Mutating a nanobody against a DUF3515 protein

The target is a DUF3515 family protein from Tetrasphaera, possibly a single domain of it: MASPLTACGNGSVGLAVPSHAGAAACARMPWPTALGELTARSTDPADPAVAAWGDPAVIARCGLTPPGPTTDPCITVDGTDWIIRELSDGAAFTTFGTDPAVEVLIPRAYAPEPMLLTDFDAAVATLPTTGRRCVGKSAG

The starting nanobody, numbered sequentially rather than by an antibody scheme: EVQLVESGGGLVQAGESLRLSCAASGSLSNAALAGWYRQPPGKQREGVAAILNFDPIFYAESVKGRFAISKANAKNTVYLQMNSLRPEDTAVYYCKVSINFRNYWGQGTQVTVSS

Structure prediction before any mutation:
Amino acid sequence: MASPLTACGNGSVGLAVPSHAGAAACARMPWPTALGELTARSTDPADPAVAAWGDPAVIARCGLTPPGPTTDPCITVDGTDWIIRELSDGAAFTTFGTDPAVEVLIPRAYAPEPMLLTDFDAAVATLPTTGRRCVGKSAG
Amino acid sequence: EVQLVESGGGLVQAGESLRLSCAASGSLSNAALAGWYRQPPGKQREGVAAILNFDPIFYAESVKGRFAISKANAKNTVYLQMNSLRPEDTAVYYCKVSINFRNYWGQGTQVTVSS
Repeated sequence: MASPLTACGNGSVGLAVPSHAGAAACARMPWPTALGELTARSTDPADPAVAAWGDPAVIARCGLTPPGPTTDPCITVDGTDWIIRELSDGAAFTTFGTDPAVEVLIPRAYAPEPMLLTDFDAAVATLPTTGRRCVGKSAG
Repeated sequence: EVQLVESGGGLVQAGESLRLSCAASGSLSNAALAGWYRQPPGKQREGVAAILNFDPIFYAESVKGRFAISKANAKNTVYLQMNSLRPEDTAVYYCKVSINFRNYWGQGTQVTVSS
């Protein structure tokens, strides 16, 4: 309804909406309004289950199938396990132990990437948990 | 409530070293993340180094190989050893820890590297 601002050249962040983005938990994700110094950007398509910040963009998506057991590195940030997958231009962090899962893509320009994950604590805390932890980590 | 106090900043010449300290008023044994950010003059705050509890250490690309983060739980202190300093390392350096779903920040310490 509201007209988009006429900001030519400031493209929306293109992304794929995950298969389970329609889950109730994803429909009202409390994404951070800012990510450190990075400001929110529009996405294409627009969907409450996805969000983006900064340039180059940090991209968060809710609605992924929970990952299965993996040997990929796993870190714990404020009680949430994140599986790390290295990319050529950054890293992907996917929650382990939530259903649906959330993925955050962080460009290498923002290394050390895990420092941004603490800003997602409120969002991921709203997700249903499976009670599972990454291999080699105990609950709690 | 945890308070963080940074120290060890100052004026140094390029190529020299400094060691920053971040003293916490509470235990760091269960901190999910401890790290350092910096804000160069006229720029946005940027991450420098992070150490997670029982997990690997992460660095910004611009400091990798020159800076080393460590945590001494017995002293409730996080350190940043900064070697081979360059003028572009000039910034206010801030300590950050995350404990029990809360983020805590220090007030910062100035590091100035002259050429």

Every structure and effect described here comes from a computer's prediction of the interface, not from measurement.

1. Q: What do S29A in CDR1 and P56D in CDR2 do, given that neither original residue has a steady target contact? A: The modelled interface improves greatly, and this becomes the template. D56 rests against target I75 and forms a salt bridge with target K137, while neighbouring D55 gives up its contacts with target I75 and T76. A29 stays out of contact, so D56 is the likelier cause, though the two are not tested apart.

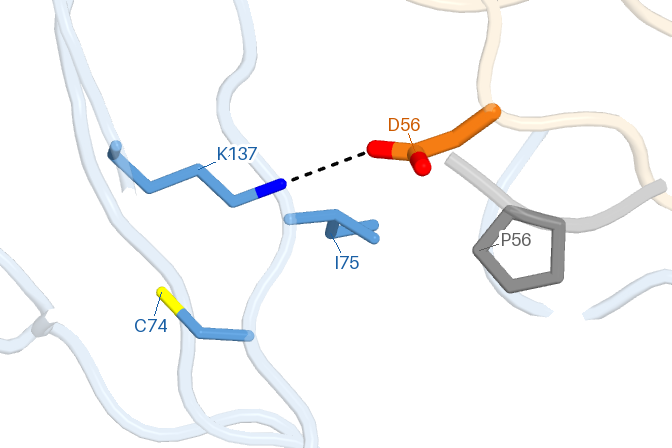
P56D beside target I75 and K137, with the old side chain gray, the new one orange and target residues blue. In every panel, a dashed line is a polar contact in that particular model; the text follows the consensus of the predictions, so the two can differ.

2. Q: What about D56S with F101Y? D56 holds those contacts, while F101 in CDR3 lies against target D78, D121 and A125 and hydrogen-bonds to D78 through its backbone. A: The modelled interface deteriorates sharply. Serine cannot make the salt bridge, and Y101 keeps only target D78, adding G79. Either loss could be responsible.

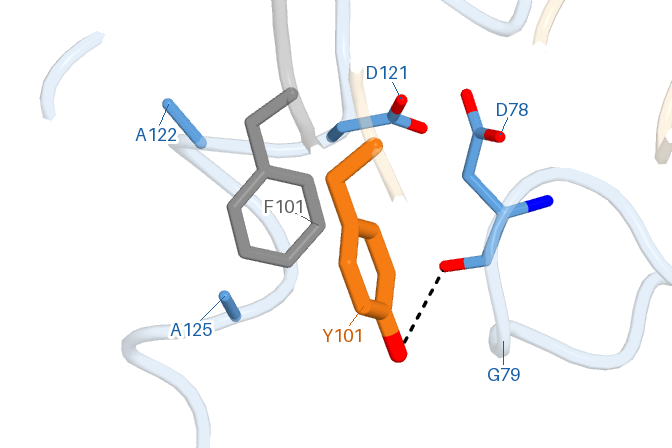
F101Y with target D78, G79, D121 and A125.

3. Q: How do F54L and F58M fare in CDR2? F54 touches target T76, K137 and A139, and F58 covers target I75, P112 and P114. A: There is a large deterioration in the modelled interface. L54 has no steady contact, and M58 keeps the prolines but loses I75. Broad rings probably cover these surfaces better than slimmer side chains.

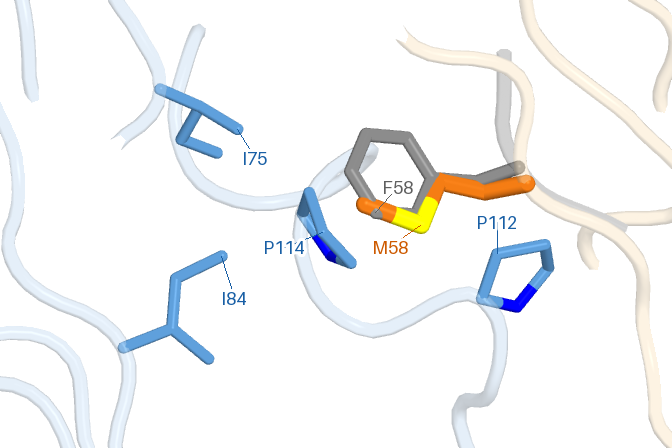
F58M with target I75, P112 and P114.

4. Q: What follows from L52I, N53D and R102K? In CDR2, L52 grazes target I75 and P114, while N53 touches target T76 and hydrogen-bonds to the D78 backbone. R102 in CDR3 has no steady contact. A: The modelled interface improves, and all three enter the template. I52 settles against I75 and P114, D53 keeps T76 without the hydrogen bond, and K102 stays clear. Closer hydrophobic packing at 52 is a plausible explanation.

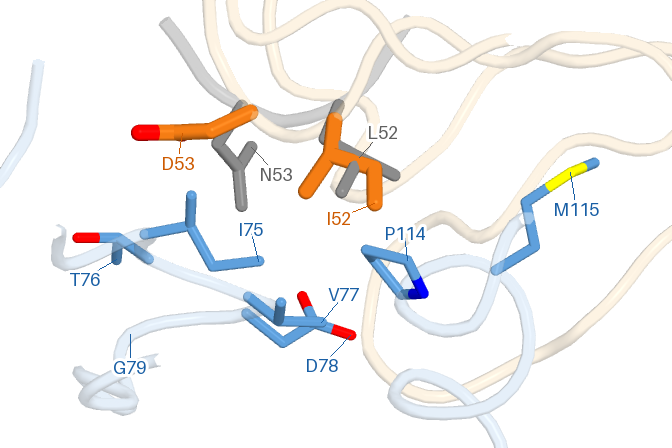
L52I and N53D with target I75, T76, D78 and P114.

5. Q: What happens with F58R, Y59L and N103Q? F58 covers its hydrophobic patch, Y59 brushes target P112, and N103 in CDR3 hydrogen-bonds to target D119. A: The modelled interface deteriorates badly, and the nanobody shifts. R58 forms salt bridges with target E86 and E113 but leaves I75 and P114. L59 remains peripheral, and Q103 loses the hydrogen bond. The new charge pairs apparently cannot make up for these losses.

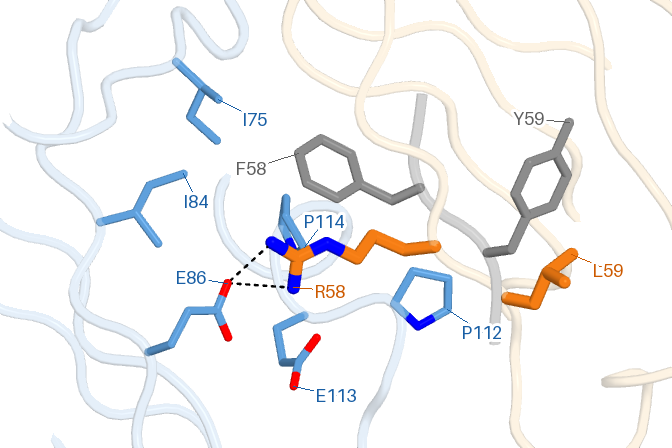
F58R and Y59L with target I75, E86, P112, E113 and P114.

6. Q: And D53N, Y59N and F101M? D53 leans on target T76, Y59 skims target P112, and F101 spans target D78, D121 and A125. A: Here the modelled interface deteriorates steeply. N53 and N59 make only faint contact. M101 keeps the backbone hydrogen bond, D121 and A125, but stops packing against D78. These modest changes do not fully explain the drop.

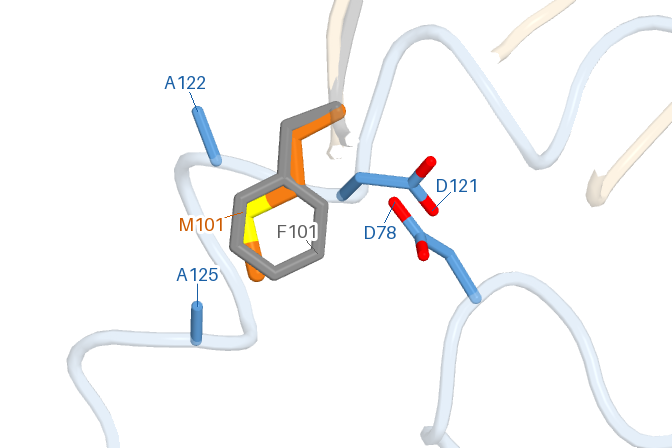
F101M with target D78, D121 and A125.

7. Q: What comes of I52V, F58Y and F101G? I52 and F58 share target I75 and P114, while F101 reaches from target D78 to A125. A: A large deterioration of the modelled interface follows. V52 loses P114, Y58 loses I75, and G101, having no side chain, only grazes D78. Thinner packing at all three sites is the likely cause.

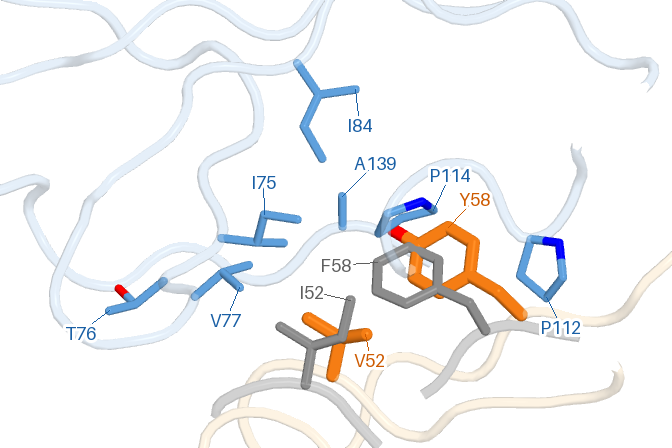
F58Y and I52V with target I75, P112 and P114.

8. Q: What do L33P and F101L do? L33 in CDR1 sits against target M115 and T118, and F101 against target D78, D121 and A125. A: The modelled interface is essentially unchanged, and the template stays. P33 keeps both contacts. L101 retains D78 and D121 but loses A125 and the backbone hydrogen bond. A new backbone hydrogen bond between nanobody A32 and target D78 may compensate.

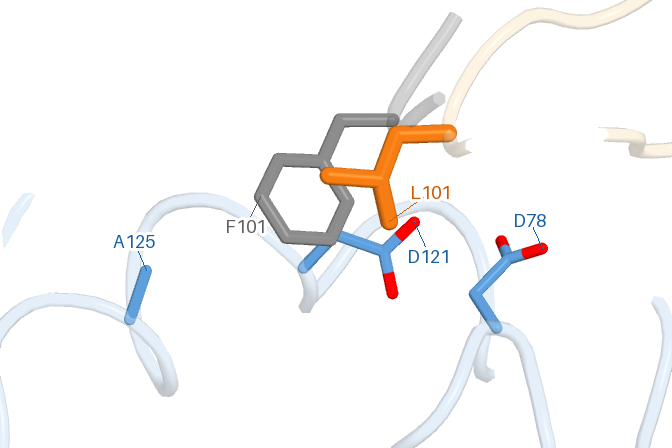
F101L with target D78, D121 and A125.

9. Q: How about D56V with F101K? In this template D56 touches only target I75, while F101 has its usual partners. A: The modelled interface deteriorates severely. V56 still meets I75, but K101 keeps only target D78 and forms no salt bridge despite the nearby aspartates. This suggests that position 101 needs nonpolar packing more than opposite charge, though V56 may also contribute.

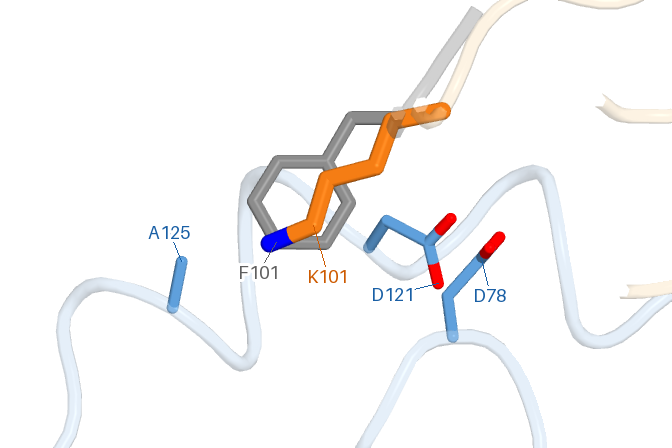
F101K with target D78, D121 and A125.

10. Q: What is the effect of I52M and Y59V? I52 contacts target I75 and P114, and Y59 lightly touches target P112. A: The modelled interface improves, making this the template. M52 gives up I75 but reaches V77, P114 and M115, while V59 stays marginal. Nanobody K96 gains a salt bridge with target D119, D53 a hydrogen bond to the target D78 backbone, and F101 a contact with target A122. Long, flexible methionine probably fits better between the target's strand and helix.

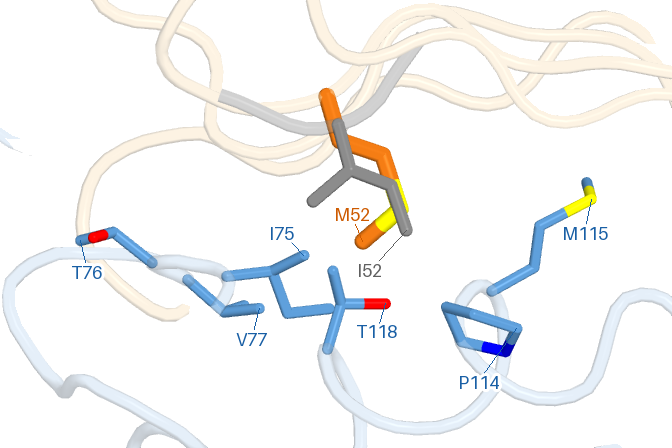
I52M with target I75, V77, P114 and M115.

11. Q: What about D56I and K96Y? D56 now just brushes target I75, while K96 in CDR3 hydrogen-bonds to target T118 and pairs with D119. A: The modelled interface deteriorates heavily, and the nanobody adopts a different pose. I56 grazes target P73 and E86, and Y96 grazes target T76 and V77. Losing the lysine's charge probably removes an anchor that orients the nanobody.

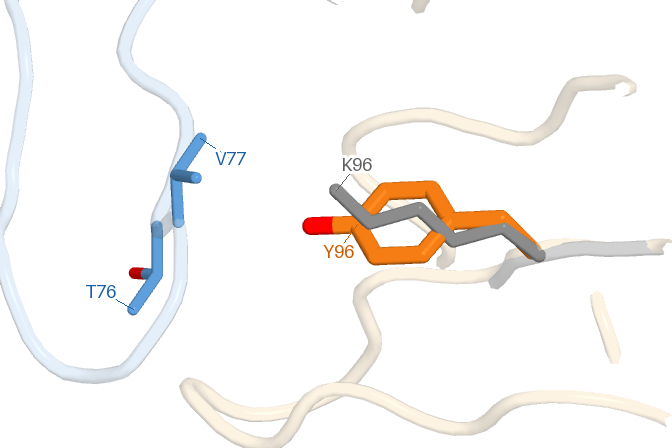
K96Y with target T76 and V77, the template overlaid on the variant's pose.

12. Q: What happens with D56Y and F58S? D56 skims target I75, and F58 covers I75, P112 and P114. A: The modelled interface deteriorates. Y56 takes over I75 and P114 and adds target I84, while S58 touches target P112 and M115. The relocated ring may partly replace F58, but nanobody M52 also loses target V77.

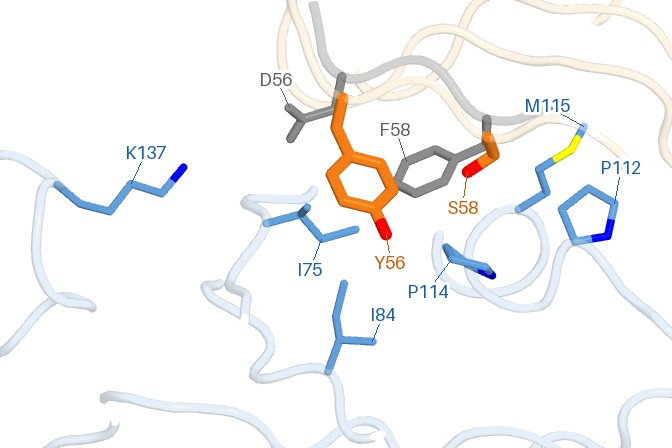
F58S and D56Y with target I75, I84, P112, P114 and M115.

13. Q: How do A50W, D53S and F58L fare in CDR2? A50 touches target M115, D53 engages target T76 and the D78 backbone, and F58 covers its patch. A: The modelled interface deteriorates drastically. The nanobody cannot be placed reliably, so no new contacts can be read. Tryptophan crowding M115 is one guess.

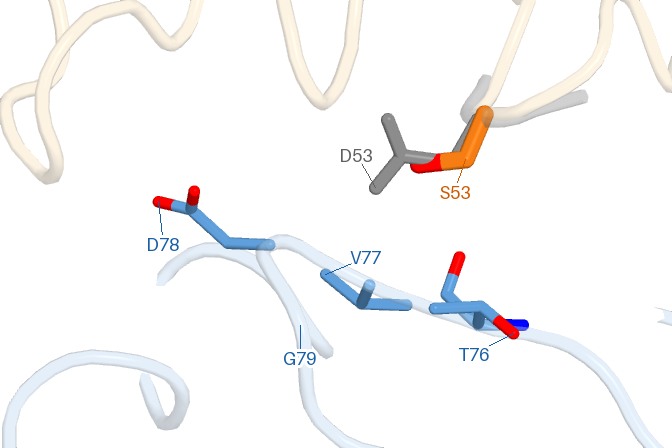
D53S near target T76 and D78, the variant overlaid on the template's pose.

14. Q: What do F54W, D56E and F101I do? F54 lies against target T76 and K137, D56 grazes target I75, and F101 contacts target D78, D121, A122 and A125. A: The result is a much deteriorated modelled interface. W54 loses K137, and E56 remains marginal. I101 keeps the backbone hydrogen bond but packs only against D121 and A122. Both substitutes for phenylalanine seem to fit less well.

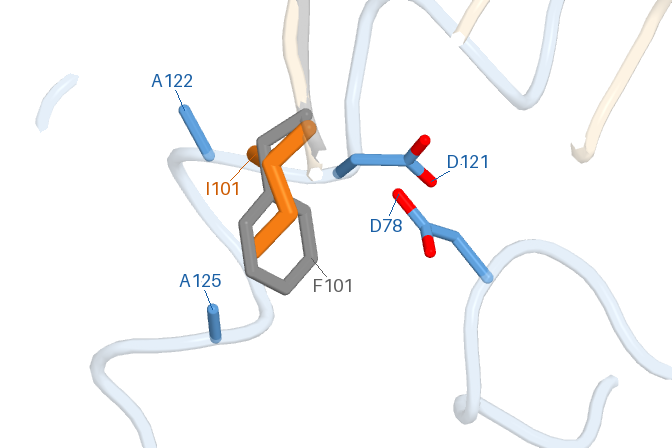
F101I with target D78, D121, A122 and A125.

15. Q: What follows from L33Y, S98T and N100D? L33 touches target M115 and T118. In CDR3, S98 meets target T118 and N100 brushes target D78. A: The modelled interface deteriorates greatly. Y33 keeps both contacts, T98 loosens against T118, and D100 still grazes D78. Added bulk or repulsion between the aspartates could be responsible, but the contacts do not settle it.

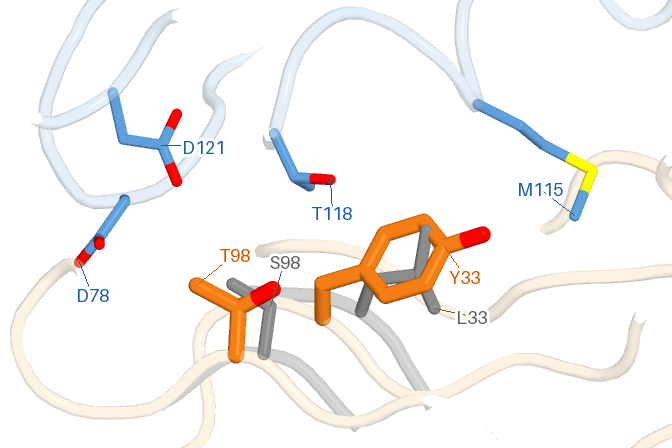
L33Y and S98T with target D78, M115, T118 and D121.

The best design comes from round 10 and carries S29A, L52M, N53D, P56D, Y59V and R102K. Its modelled interface is confidently predicted and greatly improved over the start: EVQLVESGGGLVQAGESLRLSCAASGSLANAALAGWYRQPPGKQREGVAAIMDFDDIFVAESVKGRFAISKANAKNTVYLQMNSLRPEDTAVYYCKVSINFKNYWGQGTQVTVSS

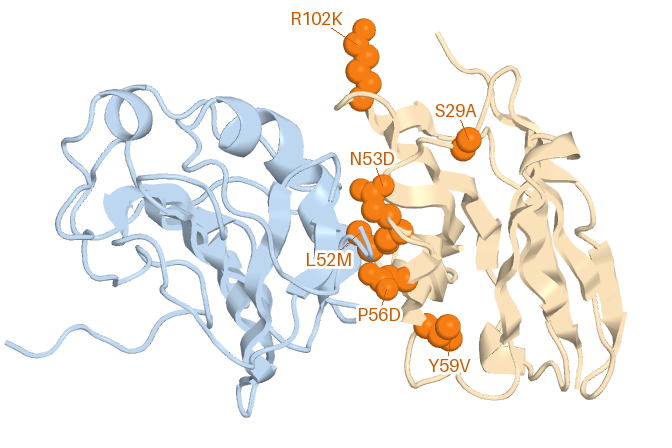
The final complex, with the target pale blue, the nanobody pale orange and side chains that differ from the start as orange spheres.

What does this target want? Mutations always came in groups, so advice on single positions is inferred. The predictions favor hydrophobic cover from CDR2: methionine at 52 against target V77, P114 and M115, phenylalanine at 58 over target I75, P112 and P114, and phenylalanine at 54 beside target T76 and K137. Around target M115, they favor a small residue at 50 and leucine or proline at 33.

In CDR3, they favor phenylalanine at 101 across target D78, D121, A122 and A125, with leucine tolerated alongside P33. Nanobody K96 and N103 supply polar partners for target T118 and D119. Aspartates at 53 and 56 belong to the favored combination, although the salt bridge from 56 comes and goes.

The predictions argue against replacing F58 or K96, putting glycine or lysine at 101, adding bulk at 50 or 98, and trading hydrophobic packing for new salt bridges.